Designing a minibinder for an Imm45 family immunity protein

The target is an Imm45 family immunity protein from Herbaspirillum.

Target sequence: MDSDSHEKSLMSWQKLLTADLEEIAAGSVFRVKAQWPYEEFVDLMLVYLPGENTLHALIVCTGMKAGRVLVKLPLASDCGGRAISKDWIVENWNEWIYPDSLIADVLVTRRYEVSF

Starting binder sequence: MEYRKISERGGRADAAALTDDEIFFFFREGDNYVVFRKVLDPNDDDDVYEVETVPASELLDYIRRNVLR

Predicted starting complex, target first:
Amino acid sequence: MDSDSHEKSLMSWQKLLTADLEEIAAGSVFRVKAQWPYEEFVDLMLVYLPGENTLHALIVCTGMKAGRVLVKLPLASDCGGRAISKDWIVENWNEWIYPDSLIADVLVTRRYEVSF
Amino acid sequence: MEYRKISERGGRADAAALTDDEIFFFFREGDNYVVFRKVLDPNDDDDVYEVETVPASELLDYIRRNVLR
Repeated sequence: MDSDSHEKSLMSWQKLLTADLEEIAAGSVFRVKAQWPYEEFVDLMLVYLPGENTLHALIVCTGMKAGRVLVKLPLASDCGGRAISKDWIVENWNEWIYPDSLIADVLVTRRYEVSF
Repeated sequence: MEYRKISERGGRADAAALTDDEIFFFFREGDNYVVFRKVLDPNDDDDVYEVETVPASELLDYIRRNVLR
């Protein structure tokens, strides 16, 4: 009956640039591709982390830096409801988040999918 | 209650989850998951997490009780 259970945990990834979203909610994960011939990914989770002059942050999900805050995002990124503006993060991706990545290659999912 | 630095774990988490104020990382180890869990605090950005081991067969119930509640 559930012979496909291993495949049910696959993430539902979309390209950030073309995703049909205006807002990106906390819990969403960005996947950043390496530019080398070997595929490596860095996953960054959006969290609601209110502090001085910030409401959101990105936490690293992969590798030796897993669990650390990569960047605290400025208030301009916020669009309410524990979400950030897609337009803001697309326009500011290289300056604020990952200068050596291509925004066209960035993937996003609403959450890590947990297989039941 | 056990606490460890997640940077000492290394490697890619197999899954992560977020509630209103807690973040979870799940690392598969054989028949178990090692779960790193932390209450998010803007004044405390160190990498120290609460850690517990959950049998893989019980992971769904763990998530229902702790993440999806």

Every structure and binding effect described here is a computed prediction, not a measurement.

Trial 1: What does S7L do in a binder loop?

Result: The predicted stability of the complex is about the same. Ser7 only grazes the target's Met64, Ala66 and Arg68. Leucine rests against Ala66, but the binder's Ile6 loses its contact with target Gly67, so gain and loss may cancel. The starting design remains the incumbent, the best so far and the basis for the next edit.

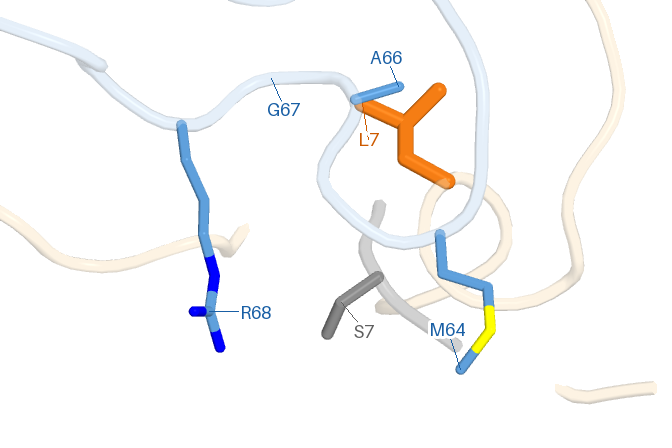
S7L near target Met64, Ala66, Gly67 and Arg68, with the old side chain gray, the new one orange and target residues blue. Throughout, dashed lines are the polar contacts of just the one model drawn; the discussion ignores those that don't recur across predictions.

Trial 2: How does L40V fare in another loop?

Result: It is predicted to destabilize the complex. The binder's Leu40 makes a hydrophobic contact with target Val47, while the variant cannot be placed reliably on the target. Valine is also nonpolar, but it may be too short to fill the same space.

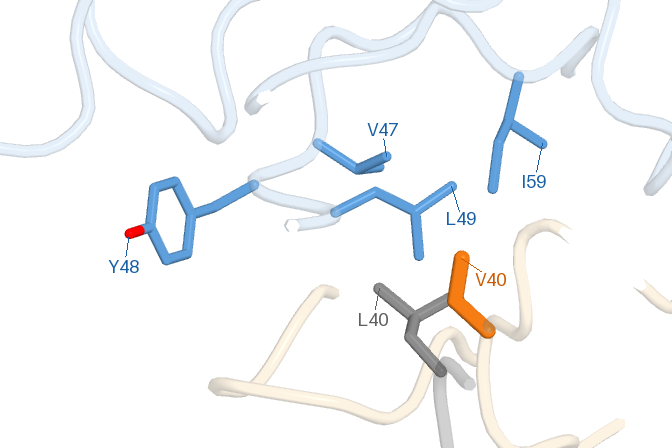
L40V beside target Val47, Tyr48, Leu49 and Ile59.

Trial 3: What about L40S at the same position?

Result: A large destabilization is predicted, again without a dependable bound structure. Serine gives up both leucine's reach and its hydrophobic surface, which could explain why it costs more than valine opposite target Val47. The binder keeps Leu40.

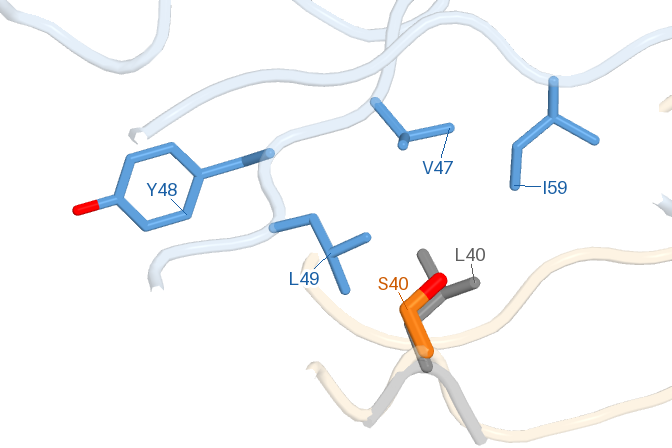
L40S overlaid on the incumbent's pose, with target Val47, Tyr48, Leu49 and Ile59.

Trial 4: What happens with A16D in the binder's second strand?

Result: This edit is predicted to destabilize the complex strongly. Ala16 sets its methyl group against target Tyr112. The variant's placement is uncertain, but a larger, charged side chain is plausibly hard to fit there and costly to shield from water.

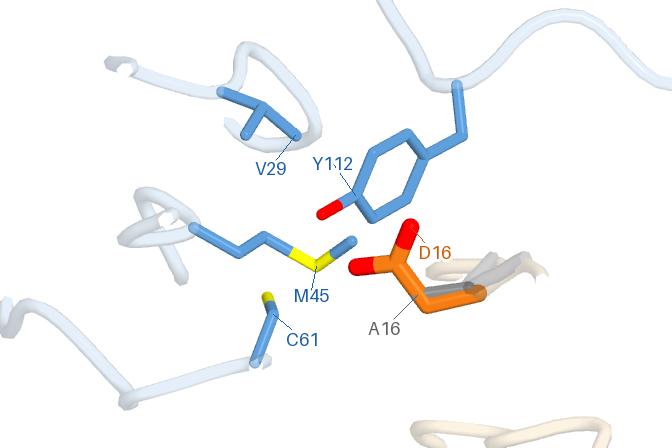
A16D overlaid on the incumbent's pose, with target Val29, Met45, Cys61 and Tyr112.

Trial 5: What is the effect of the loop edit D46S?

Result: It is predicted to stabilize the complex, and the variant becomes the incumbent. Asp46 has no lasting contact with the target, and serine only brushes the target's Gly67 and Arg68, so the contacts do not explain the gain. Removing a charge may ease repulsion within the binder's acidic run from Asp44 to Asp47.

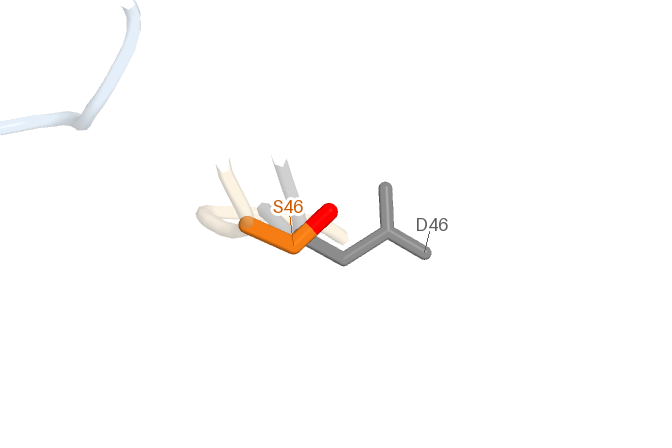
D46S, with no target residue near enough to draw.

Trial 6: How does R12F play out in its loop?

Result: The complex is predicted to be destabilized. Although Arg12 lies near the target's like-charged Arg31, it forms a salt bridge with Asp43, hydrogen bonds to the Phe41 backbone and leans on Thr62. Phenylalanine instead lies against target Gly63, whose backbone bond to the binder's Gly11 disappears. Packing gained by the binder's Leu18 and Phe25 apparently cannot repay the lost polar contacts.

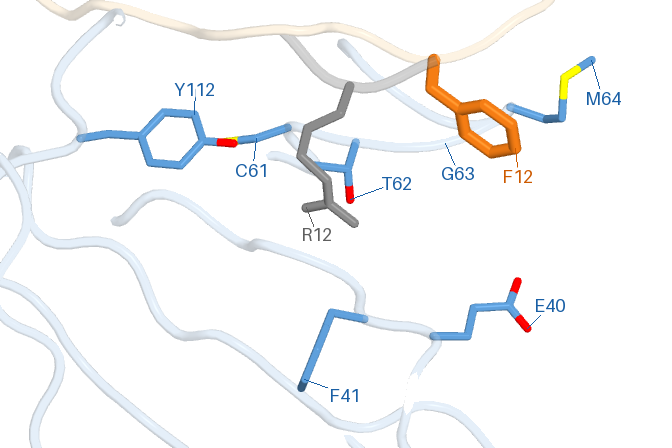
R12F among target Phe41, Thr62, Gly63 and their neighbours.

Trial 7: What does D45Q do in the acidic loop?

Result: Glutamine is predicted to destabilize the complex. Asp45 sits against target Val69, whereas Gln45 meets target Lys72, with no negative charge to complement it. The binder's Gly11 and Arg12 also lose their hydrogen bonds to the target backbone, so the cost may not be purely local.

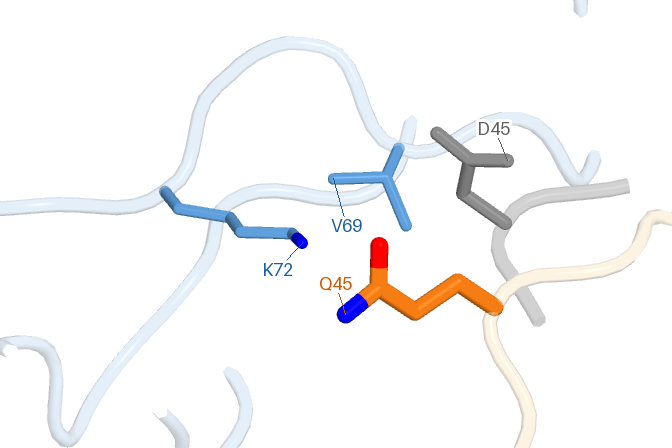
D45Q with target Val69 and Lys72.

Trial 8: What follows from Y49L in the fifth strand?

Result: The prediction is a less stable complex. Tyr49 both presses against target Gly67 and hydrogen bonds to its backbone, which glycine leaves accessible. Leucine's side chain cannot form that bond and hardly reaches Gly67. The binder's Asp20 also loses a backbone hydrogen bond to target Arg82.

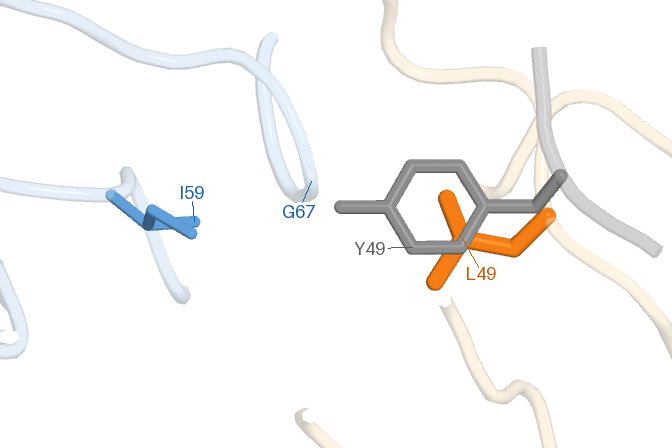
Y49L near target Ile59 and Gly67.

Trial 9: How does A13P fare in the loop before the second strand?

Result: Proline is predicted to stabilize the complex, and it joins D46S in the incumbent. Ala13 only skims target Cys61, while Pro13 nestles against both Cys61 and Tyr112, although the binder's Pro42 loses touch with target Gly51. The ring adds compact nonpolar surface and may also hold the loop in a shape suited to binding.

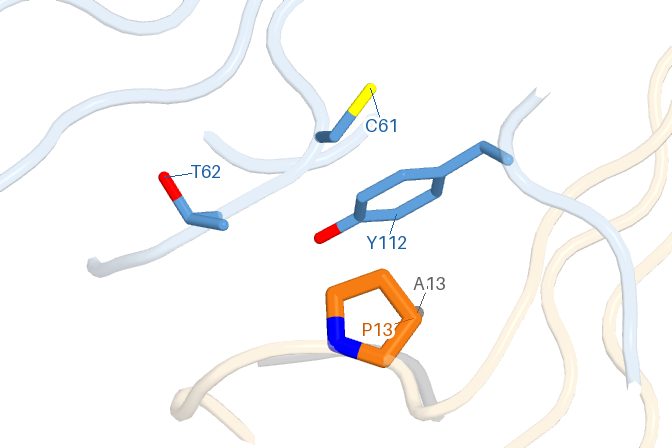
A13P beside target Cys61, Thr62 and Tyr112.

Trial 10: What does Y49S do to this incumbent?

Result: It is predicted to destabilize the complex severely. Tyr49's packing and hydrogen bond at target Gly67 both go, and serine, probably too short, finds no consistent partner. Backbone hydrogen bonds from the binder's Asp20 to target Arg82 and from its Asp45 to target Val69 vanish too.

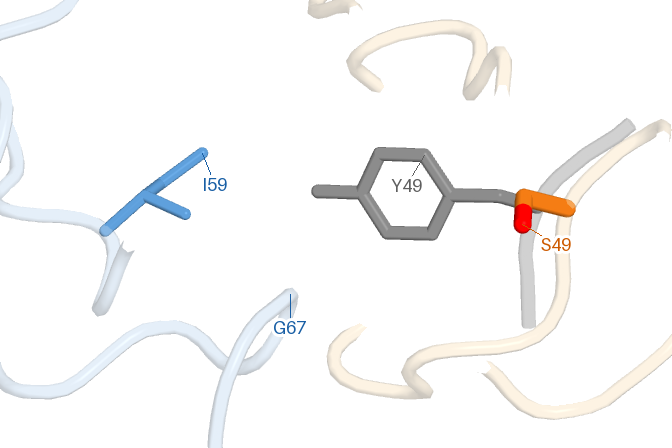
Y49S near target Ile59 and Gly67.

Trial 11: And Y49H, which puts a different ring there?

Result: Here too, a large destabilization is predicted. Histidine makes only glancing contact with target Gly67, the same backbone bonds are lost, and the binder's Asp45 no longer rests on target Val69. Taken with leucine and serine, this suggests that the site needs tyrosine's combination of a long ring and a hydroxyl at its tip.

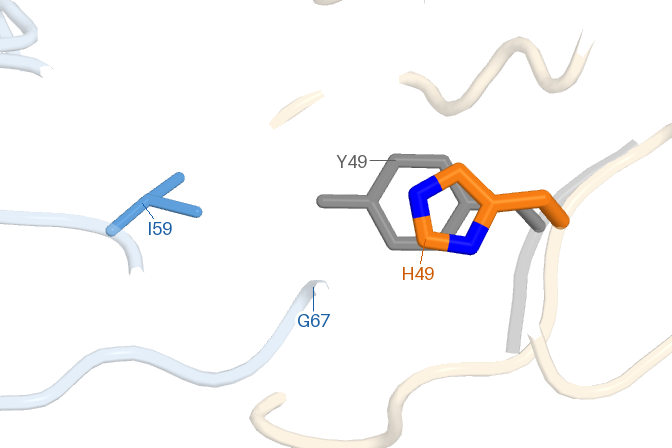
Y49H near target Ile59 and Gly67.

Trial 12: What comes of I6L, an exchange of isomers in a loop?

Result: The edit is predicted to stabilize the complex and is carried forward with A13P and D46S. In the outgoing incumbent, Ile6 contacts target Ala66. Leu6 covers both Ala66 and Gly67, and the binder's Ser7 gains a backbone-to-backbone hydrogen bond with Ala66. Moving the side chain's branch away from the backbone may let the two loops fit more closely.

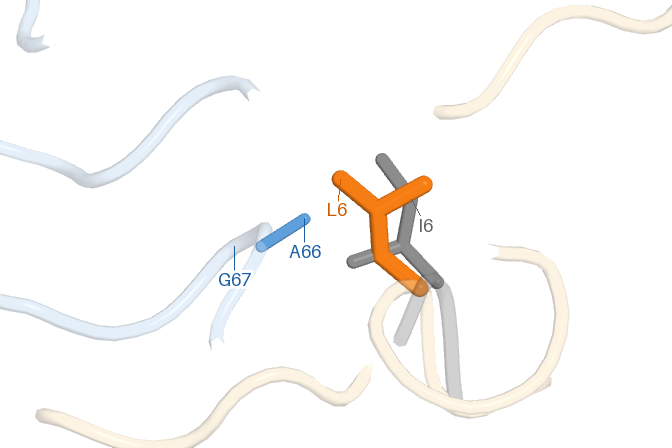
I6L with target Ala66 and Gly67.

Trial 13: What about D14K, a charge reversal in the second strand?

Result: Predicted stability hardly moves, and the incumbent stays. Asp14 lightly touches the target's Glu113 and Ser115. Lys14 gains packing and a backbone hydrogen bond with target Val114, while the binder's Ala15 meets target Glu113. Why these additions bring no clear benefit is not evident from the contacts.

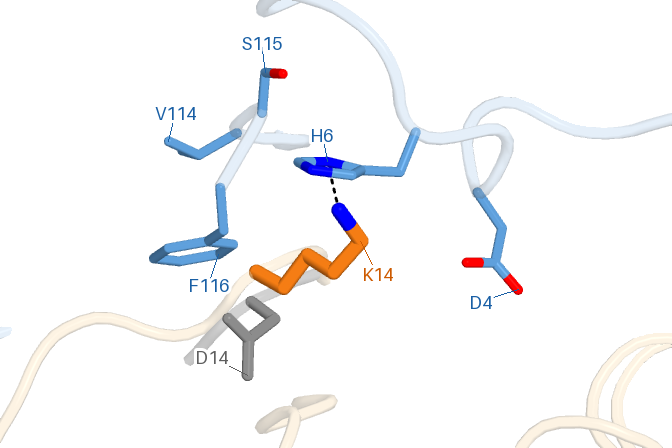
D14K near target Asp4, His6, Val114, Ser115 and Phe116.

Trial 14: How does the loop edit P42D turn out?

Result: It is predicted to be roughly neutral, so proline stays. Pro42 lies against the target's Leu49 and Pro50, with a backbone hydrogen bond to target Lys72. Aspartate keeps that bond, adds a salt bridge to Lys72 and shifts its packing to Pro50 and Gly51. The charge pair may simply offset the lost hydrophobic contact and rigidity.

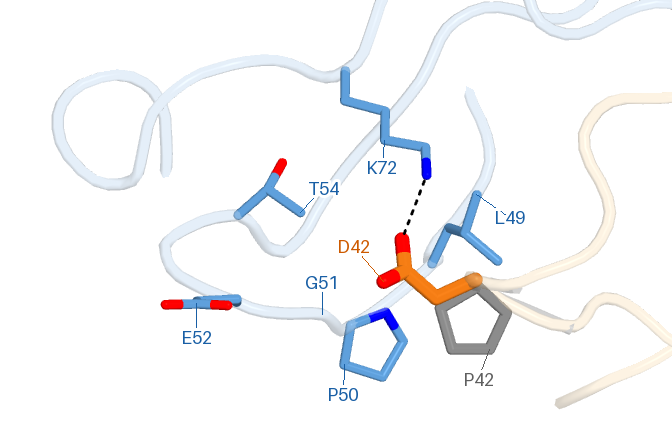
P42D among target Leu49, Pro50, Gly51 and Lys72.

Trial 15: What happens with P13Y?

Result: Tyrosine is predicted to destabilize the complex. In the current incumbent, Pro13 rests on target Tyr112. Tyr13 touches the target's Cys61, Thr62 and Tyr112 and hydrogen bonds to Asp43 and Tyr112. However, the binder's Ser7 loses its bond to target Ala66, and its Arg12 leaves Thr62. The loop's shape may matter more than the added contacts.

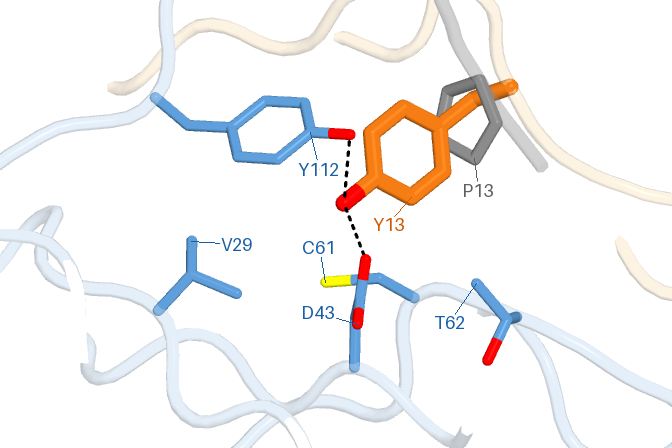
P13Y with target Asp43, Cys61, Thr62 and Tyr112.

Trial 16: And P13L at the same site?

Result: The complex is predicted to be greatly destabilized. Leucine trades proline's packing for faint contact with the target's Cys61 and Tyr112. The binder's Arg9 gains a hydrogen bond to target Gly63, but Ser7 again loses its backbone bond and Arg12 loses its salt bridge to target Asp43. This too suggests that proline offers geometry beyond its hydrophobic surface.

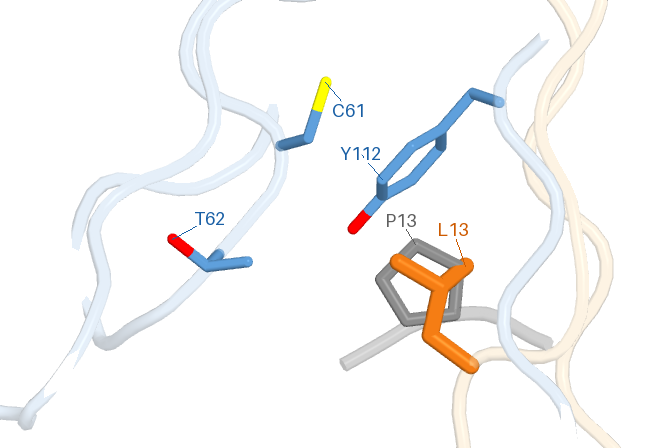
P13L beside target Cys61, Thr62 and Tyr112.

Trial 17: What does D44W do in the acidic loop?

Result: Destabilization is predicted. Asp44 just grazes target Val69, and tryptophan finds no stable contact, probably leaving its large ring exposed. Contacts shift elsewhere: the binder's Lys38 and Asp45 gain hydrogen bonds to the target backbone, but its Ser7 swaps the bond to target Ala66 for packing on Met64, and its Asp20 loses part of its hold on target Arg82.

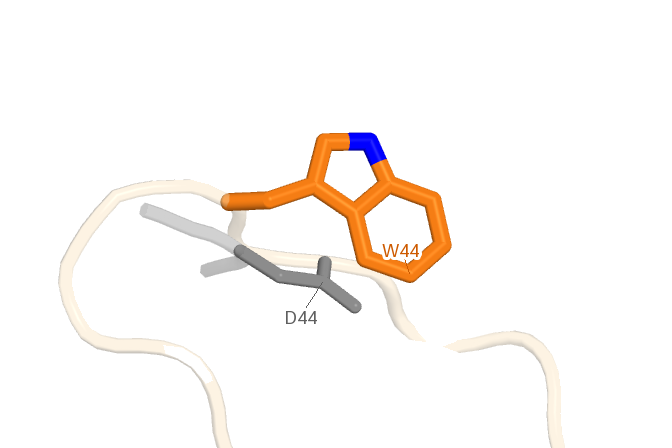
D44W, with no target residue close enough to show.

Trial 18: What is the effect of L60E in the binder's helix?

Result: No clear change in stability is predicted, and the incumbent stands. Leu60 contacts target Phe116 in the starting design, but in this background neither leucine nor glutamate engages the target consistently. That probably explains why a charge is tolerated.

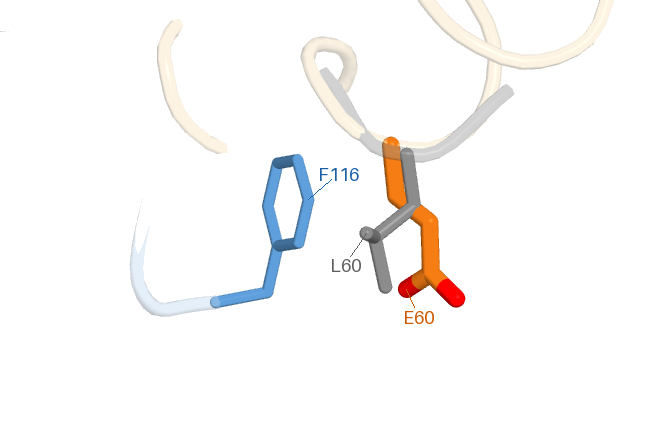
L60E with target Phe116.

The best design overall is I6L+A13P+D46S. Together these edits are predicted to stabilize the complex greatly relative to the start, and the interface is modelled with confidence.

Final binder sequence: MEYRKLSERGGRPDAAALTDDEIFFFFREGDNYVVFRKVLDPNDDSDVYEVETVPASELLDYIRRNVLR

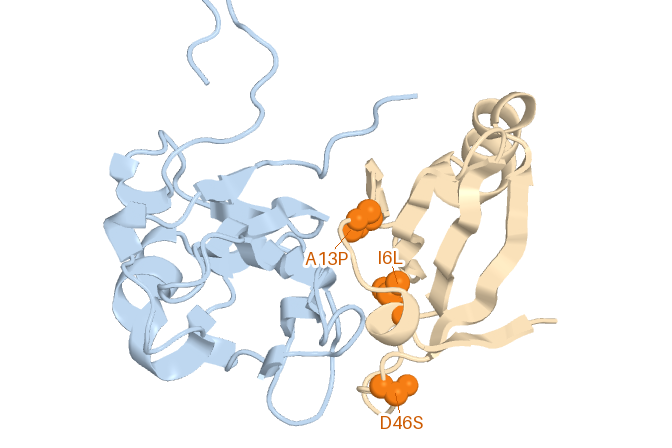
The final complex, with the target pale blue, the binder pale orange and the side chains of I6L+A13P+D46S as orange spheres.

For this target, the predictions favor closely fitted nonpolar side chains on the binder: Leu40 against target Val47, Leu6 over target Ala66 and Gly67, and a small Ala16 and rigid Pro13 against target Tyr112. The binder's Leu18, Ile23 and Phe25 extend the packing across the target's Val47, Met45, Ile59 and Cys61, while its Leu59 and Ile63 meet target Phe116, though no trial tests these positions.

The favored polar contacts come from binder Tyr49, reaching the backbone of target Gly67, and binder Arg12, pairing with target Asp43. Aspartate is preferred to glutamine at binder position 45, where it contacts target Val69 and Lys72 in the final model. The binder's untested Asp20 and Asp47 add salt bridges to target Arg82 and Arg68, while its position 46, with no such partner, does better as serine.

The predictions argue against shortening the binder's Leu40, putting aspartate at position 16 or tryptophan at 44, enlarging Pro13, and giving up the polar reach of Arg12 or Tyr49. They favor side chains that fit while preserving the surrounding hydrogen bonds over those that merely add contacts.